Nanobody design against a bacterial gamma-glutamylcyclotransferase family protein

Target sequence: MPKVFVYGTLRKGESRSFLLTDCKFLGYAKAKGFLLYNVSSFPGMVPGEGEVIGEVYEIPESLLEKLDKVEDVPNLFRRELIEVVLEDGIGILAYVYLYNKKVDNKLLIPSGDWKDVSKF

Starting nanobody sequence: QVQLVESGGGSVQAGGSLRLSCAASGKTSSIYVMGWFRQAPGKEREGVAALITSNGRTYYADSVKGRFTVSLDNAKNTVYLQMNSLKPEDTALYYCAALTDPSGAISKPDAYGYWGQGTQVTVSA

Co-folded model of the target and the binder:
């Protein structure tokens, strides 16, 4: 079953978390080599010198295809395979939805953690 | 079915360079990650470098960062390991491996289903 790394509205307690209700949570993870930006009511993850905090779920392939539509692939986001590092230090493969539009440098989330923004 | 053949090993003095090659054949479209591993005498096999075939992203062990570079030639189905600033501690049997299960941990040898025979690298002081 594919794994997905989620860093924004799909995370536990976020607006779209219901899409993952029946999926196995594998743990918290970090994606090195990426930056996180506030876009509007959602974050965008892009390549860069940084680290993004997120969650890994094991999902059926049919749900992965549904998420592609939810994320407006390939227009708003693109799906890529990356390494993410679990809390125990193990690096695993996971799909991620990378942001495909321009980001505003002033909206960088320095911690790489959407939870620091979405609380408010 | 995937077959992997390494080449380019040899002996070199410390500070030297070597380039290893790994030619992949068979169902190469099923490969998610090409990995390089090494095993020194009396030690466990350890991860050196990995490349995700779909996007070219690379990952390195801390001990080789800045010295080793992994790359892929898609036209030849060949992955390379450029090894610069070699140290005696780099002496080992080097293996190419292919990960075909997308759920596997890329740093773990057990996740890789296909292996080459290995090529010896010896670095003298």
């Amino acid at each position: 079953m594919p794994k997905v790394f989620v860093y924004g509205t799909l995370r536990k307690g976020e607006s779209r978390s219901f899409l993952l209700t029946d999926c196995k949570f594998l743990g918290y993870a970090k994606a090195k080599g990426f930056l996180l930006y506030n876009v509007s009511s959602f974050p965008g993850m892009v390549p860069g010198e940084g680290e993004v905090i997120g969650e890994v779920y094991e999902i059926p392939e049919s749900l992965l295809e549904k998420l592609d539509k939810v994320e407006d692939v390939p227009n708003l986001f693109r799906r890529e395979l990356i390494e993410v590092v679990l809390e125990d230090g193990i690096g695993i493969l996971a799909y991620v939805y990378l942001y495909n539009k321009k980001v505003d440098n002033k909206l960088l989330i320095p911690s790489g953690d959407w939870k620091d923004v979405s609380k408010f | 079915q995937v077959q992997l053949v390494e080449s380019g090993g040899g002996s070199v003095q410390a500070g030297g360079s070597l380039r290893l090659s790994c030619a992949a054949s068979g169902k190469t479209s099923s490969i998610y990650v090409m990995g390089w591993f090494r095993q020194a005498p009396g030690k466990e096999r350890e991860g050196v470098a990995a490349l995700i075939t779909s996007n070219g992203r690379t990952y390195y062990a801390d001990s080789v960062k800045g010295r080793f570079t992994v790359s892929l030639d898609n036209a030849k189905n060949t992955v390379y390991l450029q090894m610069n600033s070699l140290k005696p501690e780099d002496t080992a049997l080097y293996y190419c491996a292919a990960l075909t299960d997308p759920s596997g941990a890329i740093s773990k040898p057990d996740a890789y289903g296909y292996w080459g025979q290995g090529t010896q690298v010896t670095v003298s002081a």

The nanobody starts on a patch of target strands, where hydrophobic F34, L81, I82 and L93 lie among charged K3, E80 and E83. From CDR1, binder Y32 and V33 rest on target L81 and L93, respectively. CDR2 follows the target's E80 to E83 stretch with binder I52, N55, R57 and Y59, while CDR3 reaches target K3, E83, I90, G91 and L93. Residues are numbered sequentially along each chain, without an antibody numbering scheme.

All structures and outcomes here are computed, with no binding measurements behind them. Every swap is in the binder, and each candidate is made from and compared with the running best, initially the starting nanobody.

1. The candidate combines Y59E in CDR2 with L99V in CDR3, and the predicted effect is strongly negative. Binder Y59 lies against target E83 and hydrogen-bonds to its backbone, while binder L99 only grazes target L93. After the swaps, the model finds no reliable placement for the nanobody. Glutamate removes the ring and could bring a negative charge next to E83, which is a plausible cause, though the shorter valine may also contribute. Neither swap is kept.

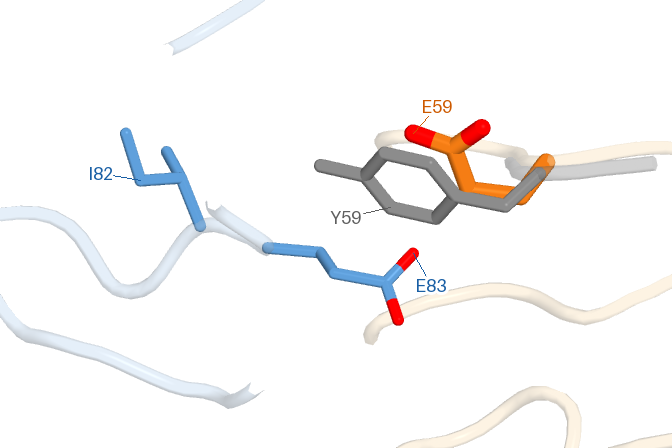
Y59E beside target I82 and E83, with the old side chain gray, the new one orange and target residues blue, as in all the close-ups. Each close-up shows one of several predicted models, with close polar atoms joined by dashes; the text goes by what most predictions agree on, which may be fewer bonds.

2. S54Y in CDR2 together with S103V in CDR3 is predicted to be strongly deleterious. Binder S54 has only a glancing contact with target L81, and binder S103 hydrogen-bonds through its backbone to target K3. The candidate has no dependable bound structure. Both swaps replace a small polar side chain with a bulkier, more hydrophobic one, so crowding is possible at either position. Both serines stay.

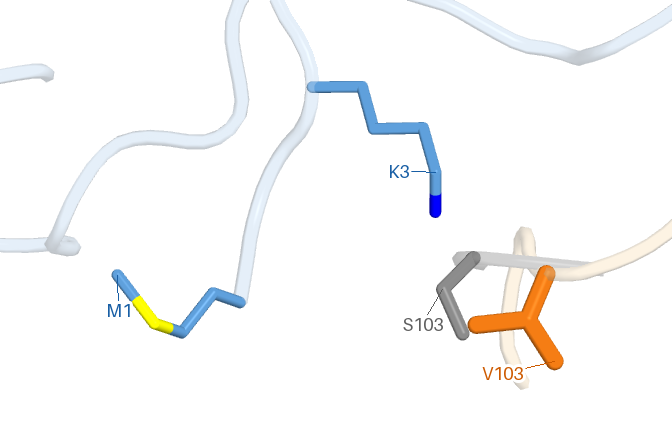
S103V with target M1 and K3.

3. For V33T in CDR1 and R57Y in CDR2, the predicted effect is again strongly negative. Binder V33 sits against target L93, and binder R57 lies on target F34 while forming a salt bridge with target E80. Threonine puts a hydroxyl into a hydrophobic contact, and tyrosine gives up the charge pair. With no trustworthy model of the new complex, neither change can be singled out, and both are dropped.

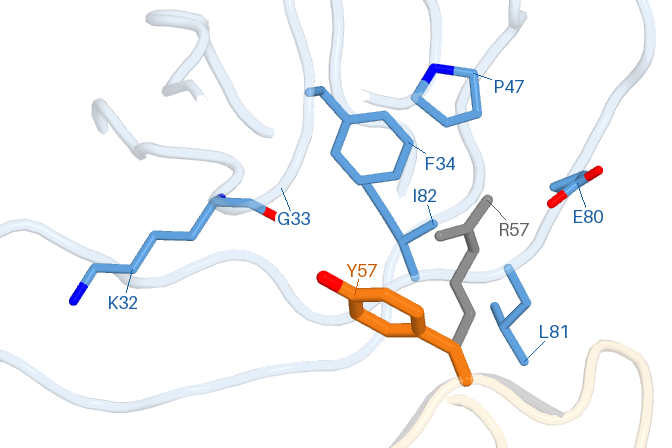
R57Y laid onto the earlier design's pose, near target F34, P47, E80, L81 and I82.

4. I106N in CDR3 is predicted to be neutral. Binder I106 contacts target E83 and L93 and makes a backbone-to-backbone hydrogen bond with target G91. Asparagine keeps all of these and adds a hydrogen bond to E83. The new bond may simply offset the loss of hydrophobic surface, at a position that borders both an acid and a leucine. The starting nanobody remains the running best.

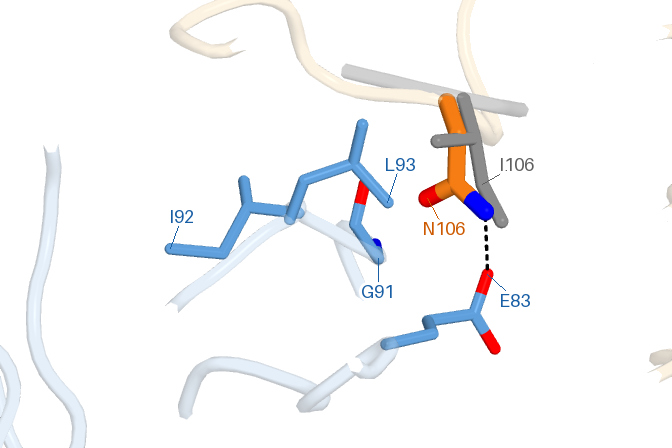
I106N among target E83, G91, I92 and L93.

5. With A105T and I106L, both in CDR3, the predicted effect is positive. Threonine, like alanine before it, only brushes target I90, G91 and I92. Leucine retains the contacts with target E83 and L93 but loses the backbone bond to G91. Elsewhere, binder L99 settles against L93, binder V33 and I52 lose their contacts with it, and binder K108 leaves target I90. This suggests a small rearrangement around L93, although the contacts give no clear reason for the gain. The candidate becomes the running best, with both swaps carried forward.

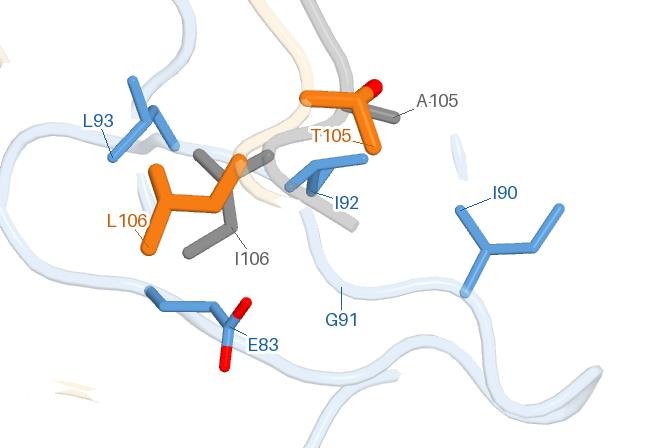
A105T and I106L with target E83, I90, G91, I92 and L93.

6. The single CDR3 swap G104N is predicted to be deleterious. Binder G104 makes a backbone-to-backbone hydrogen bond with target L93, and asparagine preserves it, so the contacts do not account for the decline. Glycine can adopt backbone angles that are costly for other residues, and the loop may rely on that freedom. G104 is retained.

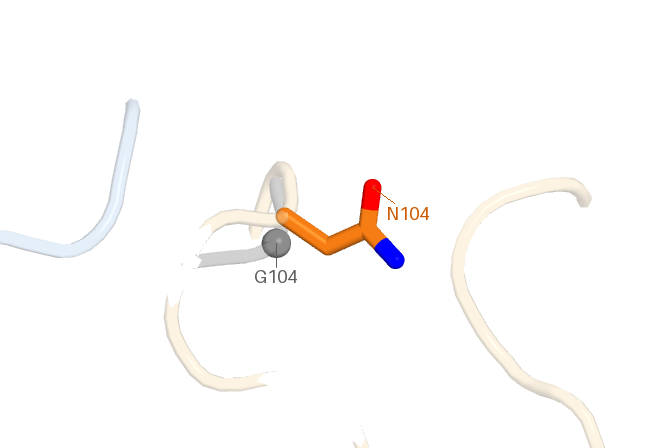
G104N, with no target residue near enough to be drawn.

7. Pairing N55A in CDR2 with L106Y in CDR3 has a strongly negative predicted effect. In the running best, binder N55 hydrogen-bonds to target E80 and to the backbone of target L81, while binder L106 touches target E83 and L93. The candidate cannot be placed with confidence. Alanine has no side-chain group to make either bond, and tyrosine may be too large for the space leucine occupies. Either could be responsible, and neither is adopted.

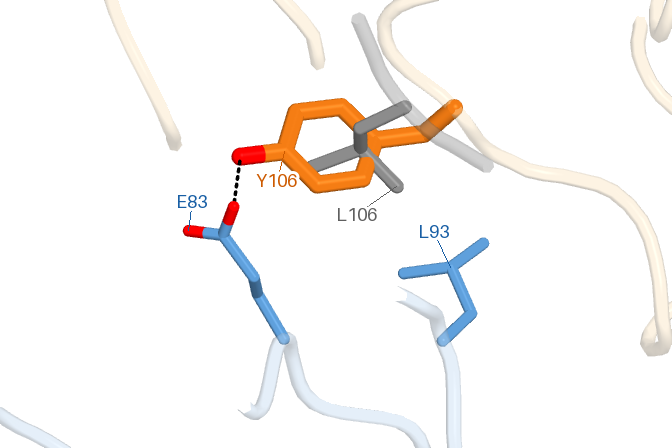
L106Y beside target E83 and L93.

8. T105A, a return to the starting residue in CDR3, is predicted to be deleterious. Either side chain makes only light contact with target I90, G91 and I92. With alanine, binder V33 and I52 regain their contacts with target L93, yet the design fares worse. Because L106 stays in place, this candidate shows that threonine itself contributes, perhaps by influencing the shape of the loop. T105 stays.

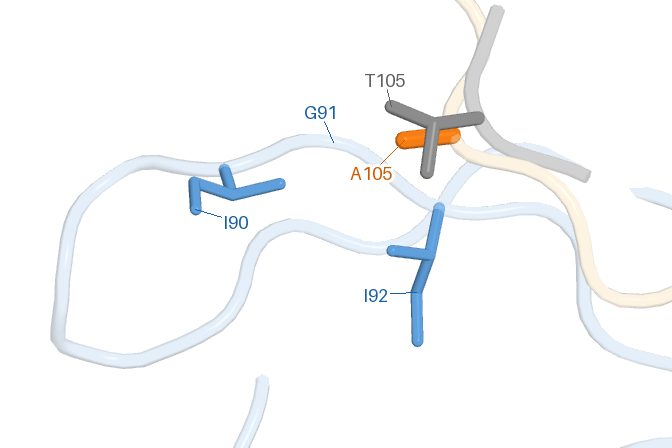
T105A next to target I90, G91 and I92.

9. For G104V in CDR3, the predicted effect is strongly negative. Glycine supplies the backbone bond to target L93, and with valine there is no credible bound arrangement to inspect. Valine branches close to the backbone and is much less able than asparagine to adopt glycine-like angles. A conformational requirement would therefore fit both this result and the milder loss with G104N. The running best is unchanged.

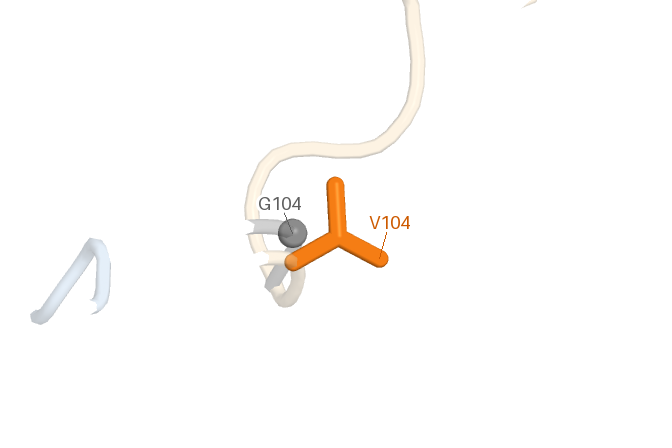
G104V, with no target residue within drawing range.

10. The CDR3 pair P102A and T105R is predicted to be strongly deleterious. Binder P102 rests on target L81 and Y95, whereas alanine only skims those two and L93. Arginine makes firmer contact with target I90 than threonine does, but forms no salt bridge. Thinner coverage of the hydrophobic patch is a reasonable explanation, though losing proline's rigidity or threonine's contribution could matter too. Both swaps are discarded.

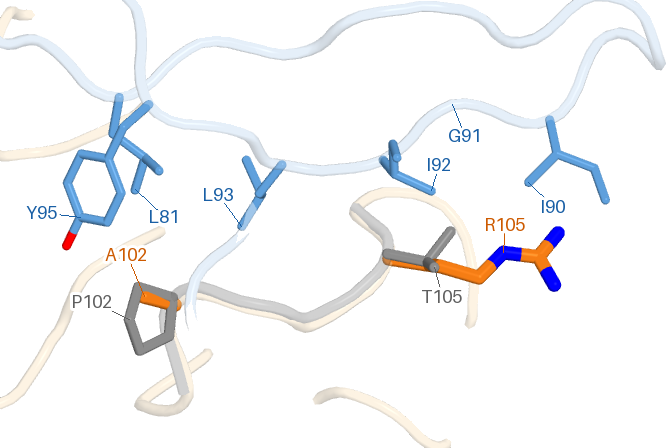
P102A and T105R with target L81, I90, G91, I92, L93 and Y95.

11. R57D in CDR2 and L106G in CDR3 together give a strongly negative predicted effect. Binder R57 lies on target F34 and pairs with target E80, although it is also close to the like charge of target R78. Binder L106 covers target E83 and L93. No convincing complex emerges after the swaps. Aspartate could turn the attraction to E80 into repulsion, and glycine removes the leucine's side-chain contacts altogether, so both are suspect. Neither goes forward.

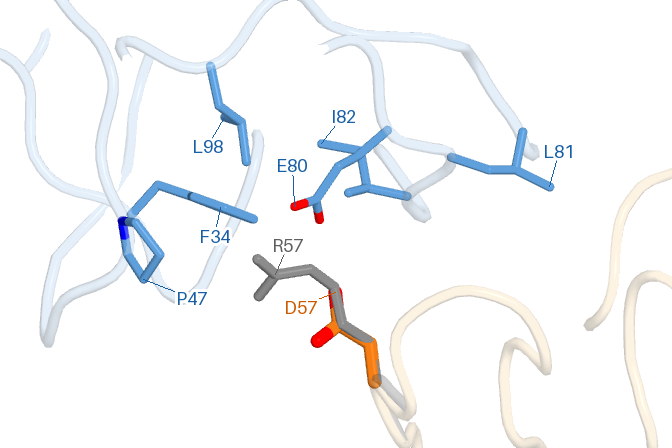
R57D laid onto the earlier design's pose, near target F34, P47, E80, L81, I82 and L98.

12. On its own, Y59F in CDR2 is predicted to be strongly deleterious. Binder Y59 both contacts target E83 and hydrogen-bonds to its backbone. Phenylalanine removes only the hydroxyl, yet the model no longer positions the nanobody reliably. The likely reading is that this hydrogen bond anchors CDR2 to the target strand, which also fits the result for the candidate containing Y59E. Tyrosine is kept.

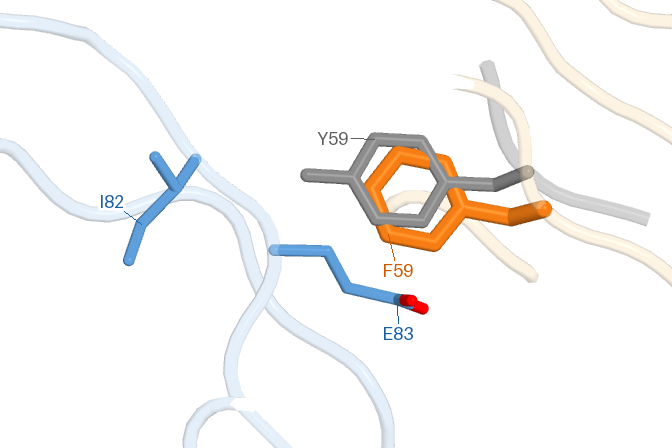
Y59F beside target I82 and E83.

13. The predicted effect of S103R in CDR3 is strongly negative. Serine's contact is its backbone bond to target K3, and with arginine the binding mode becomes uncertain. A long, positive side chain near that lysine could cause repulsion or crowding. Crowding would also fit the candidate containing S103V, although that one carries a second swap. S103 remains.

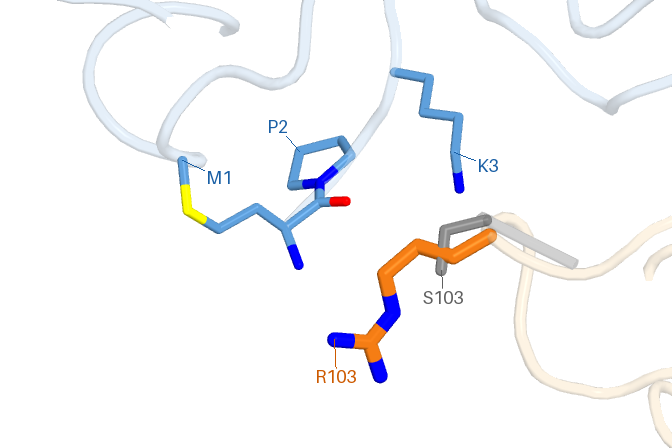
S103R near target M1, P2 and K3.

14. R57F in CDR2 with P102L in CDR3 is predicted to be beneficial. Phenylalanine gives up the salt bridge to target E80, but sheds the like-charge approach to target R78 and extends the contact with F34 to target P47, I82 and L98. Leucine keeps proline's contacts with target L81 and Y95 and adds L93. Binder S103 and G104 lose their backbone bonds to target K3 and L93, respectively. Broader hydrophobic contact appears to outweigh the lost polar interactions, though the credit cannot be divided between the swaps. The earlier R57Y result need not conflict with this, since tyrosine adds a hydroxyl and that candidate also carries V33T. Both swaps enter the new running best.

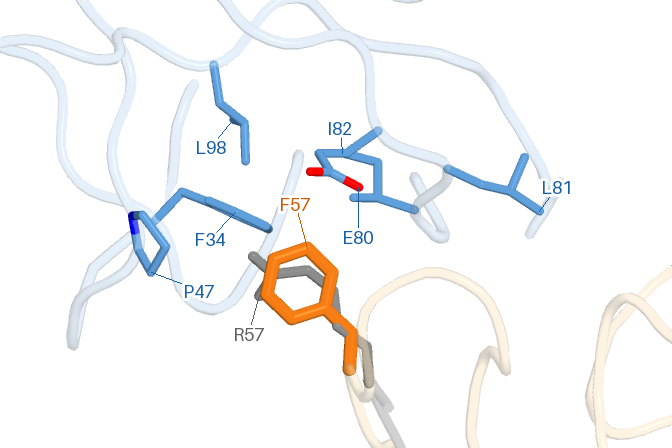
R57F among target F34, P47, E80, L81, I82 and L98.

15. Restoring two starting CDR3 residues, with L102P and T105A, has a negative predicted effect. Leucine's close contacts with target L81, L93 and Y95 fade to light ones with proline. Binder position 105 stays marginal, brushing target G91 and I92 in place of I90 and G91. The backbone bonds of binder S103 and G104 return without rescuing the design. This is consistent with a benefit from leucine, but T105A is already unfavorable alone and could explain the decline. L102 and T105 are retained.

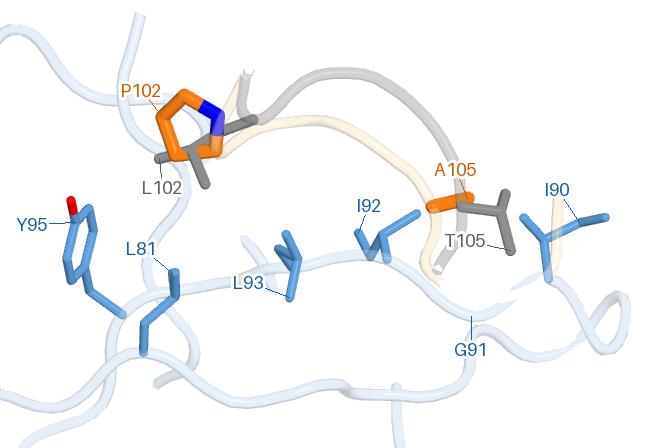
L102P and T105A with target L81, I90, G91, I92, L93 and Y95.

16. M34L in CDR1 is predicted to be neutral. Neither methionine nor leucine makes a persistent contact with the target. This position usually faces the nanobody's core, where one hydrophobic side chain can plausibly stand in for another. The running best keeps M34.

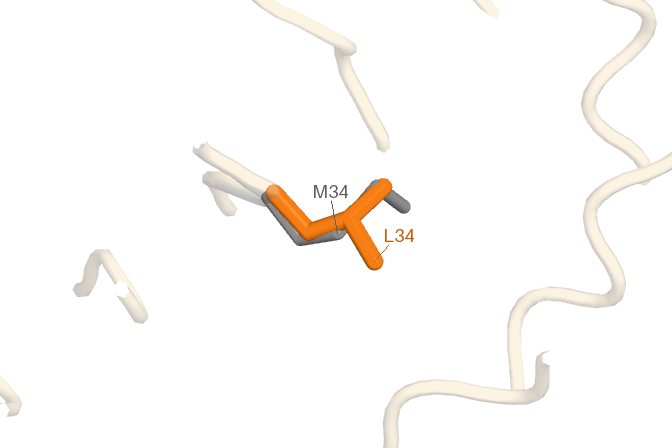
M34L, with no target residue close enough to appear.

17. For S107R in CDR3, the predicted effect is positive. Binder S107 has no lasting contact with the target, whereas arginine forms a salt bridge with target E83. Its length and charge probably let it reach an acid that serine cannot, adding an interaction without sacrificing one. The swap is carried forward.

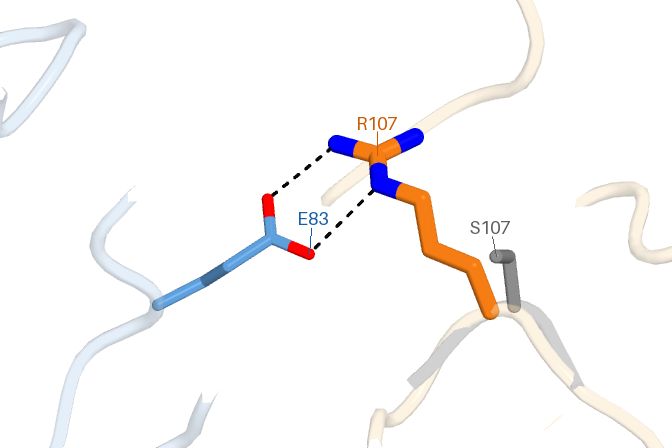
S107R with target E83.

The best design overall is candidate 17, which carries R57F, P102L, A105T, I106L and S107R. It is predicted to be a large improvement on the starting nanobody, and its interface is modelled with confidence.

Final nanobody sequence: QVQLVESGGGSVQAGGSLRLSCAASGKTSSIYVMGWFRQAPGKEREGVAALITSNGFTYYADSVKGRFTVSLDNAKNTVYLQMNSLKPEDTALYYCAALTDLSGTLRKPDAYGYWGQGTQVTVSA

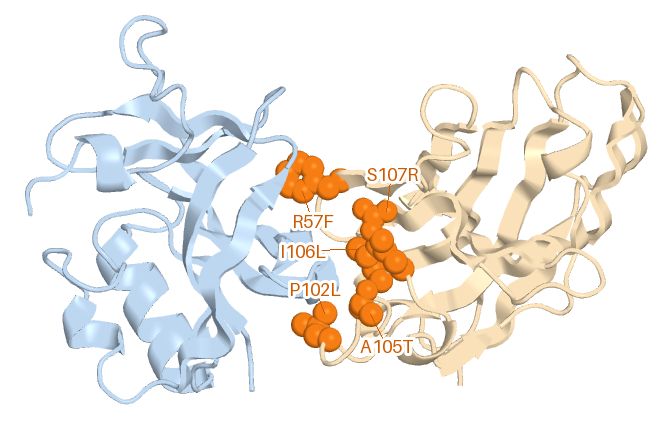
The whole final complex, with the target pale blue, the binder pale orange and the side chains that differ from the start as orange spheres.

On this target, the predictions favor hydrophobic coverage of two patches. Binder F57 covers target F34, P47, I82 and L98, and binder L102 covers target L81, L93 and Y95, with their benefit seen as a pair. Around them, binder Y32 contacts L81, I52 contacts L81 and I82, and L99 contacts L93.

The target's E80 to E83 stretch calls for specific polar partners. The predictions favor tyrosine at binder 59, whose hydroxyl reaches the E83 backbone, and arginine at 107 for the E83 side chain. Binder N55 bonds to E80 and the L81 backbone, though its importance is not tested alone. In CDR3, the preference is for glycine at 104, serine at 103 and threonine over alanine at 105. A medium-sized side chain seems to suit 106, where leucine lies against target E83.

The clearest changes to avoid are removing the Y59 hydroxyl, replacing G104 and putting arginine at 103. Acids at binder 57 or 59, alanine at 55 or 102, and tyrosine or glycine at 106 also look unfavorable, but that evidence comes only from paired swaps.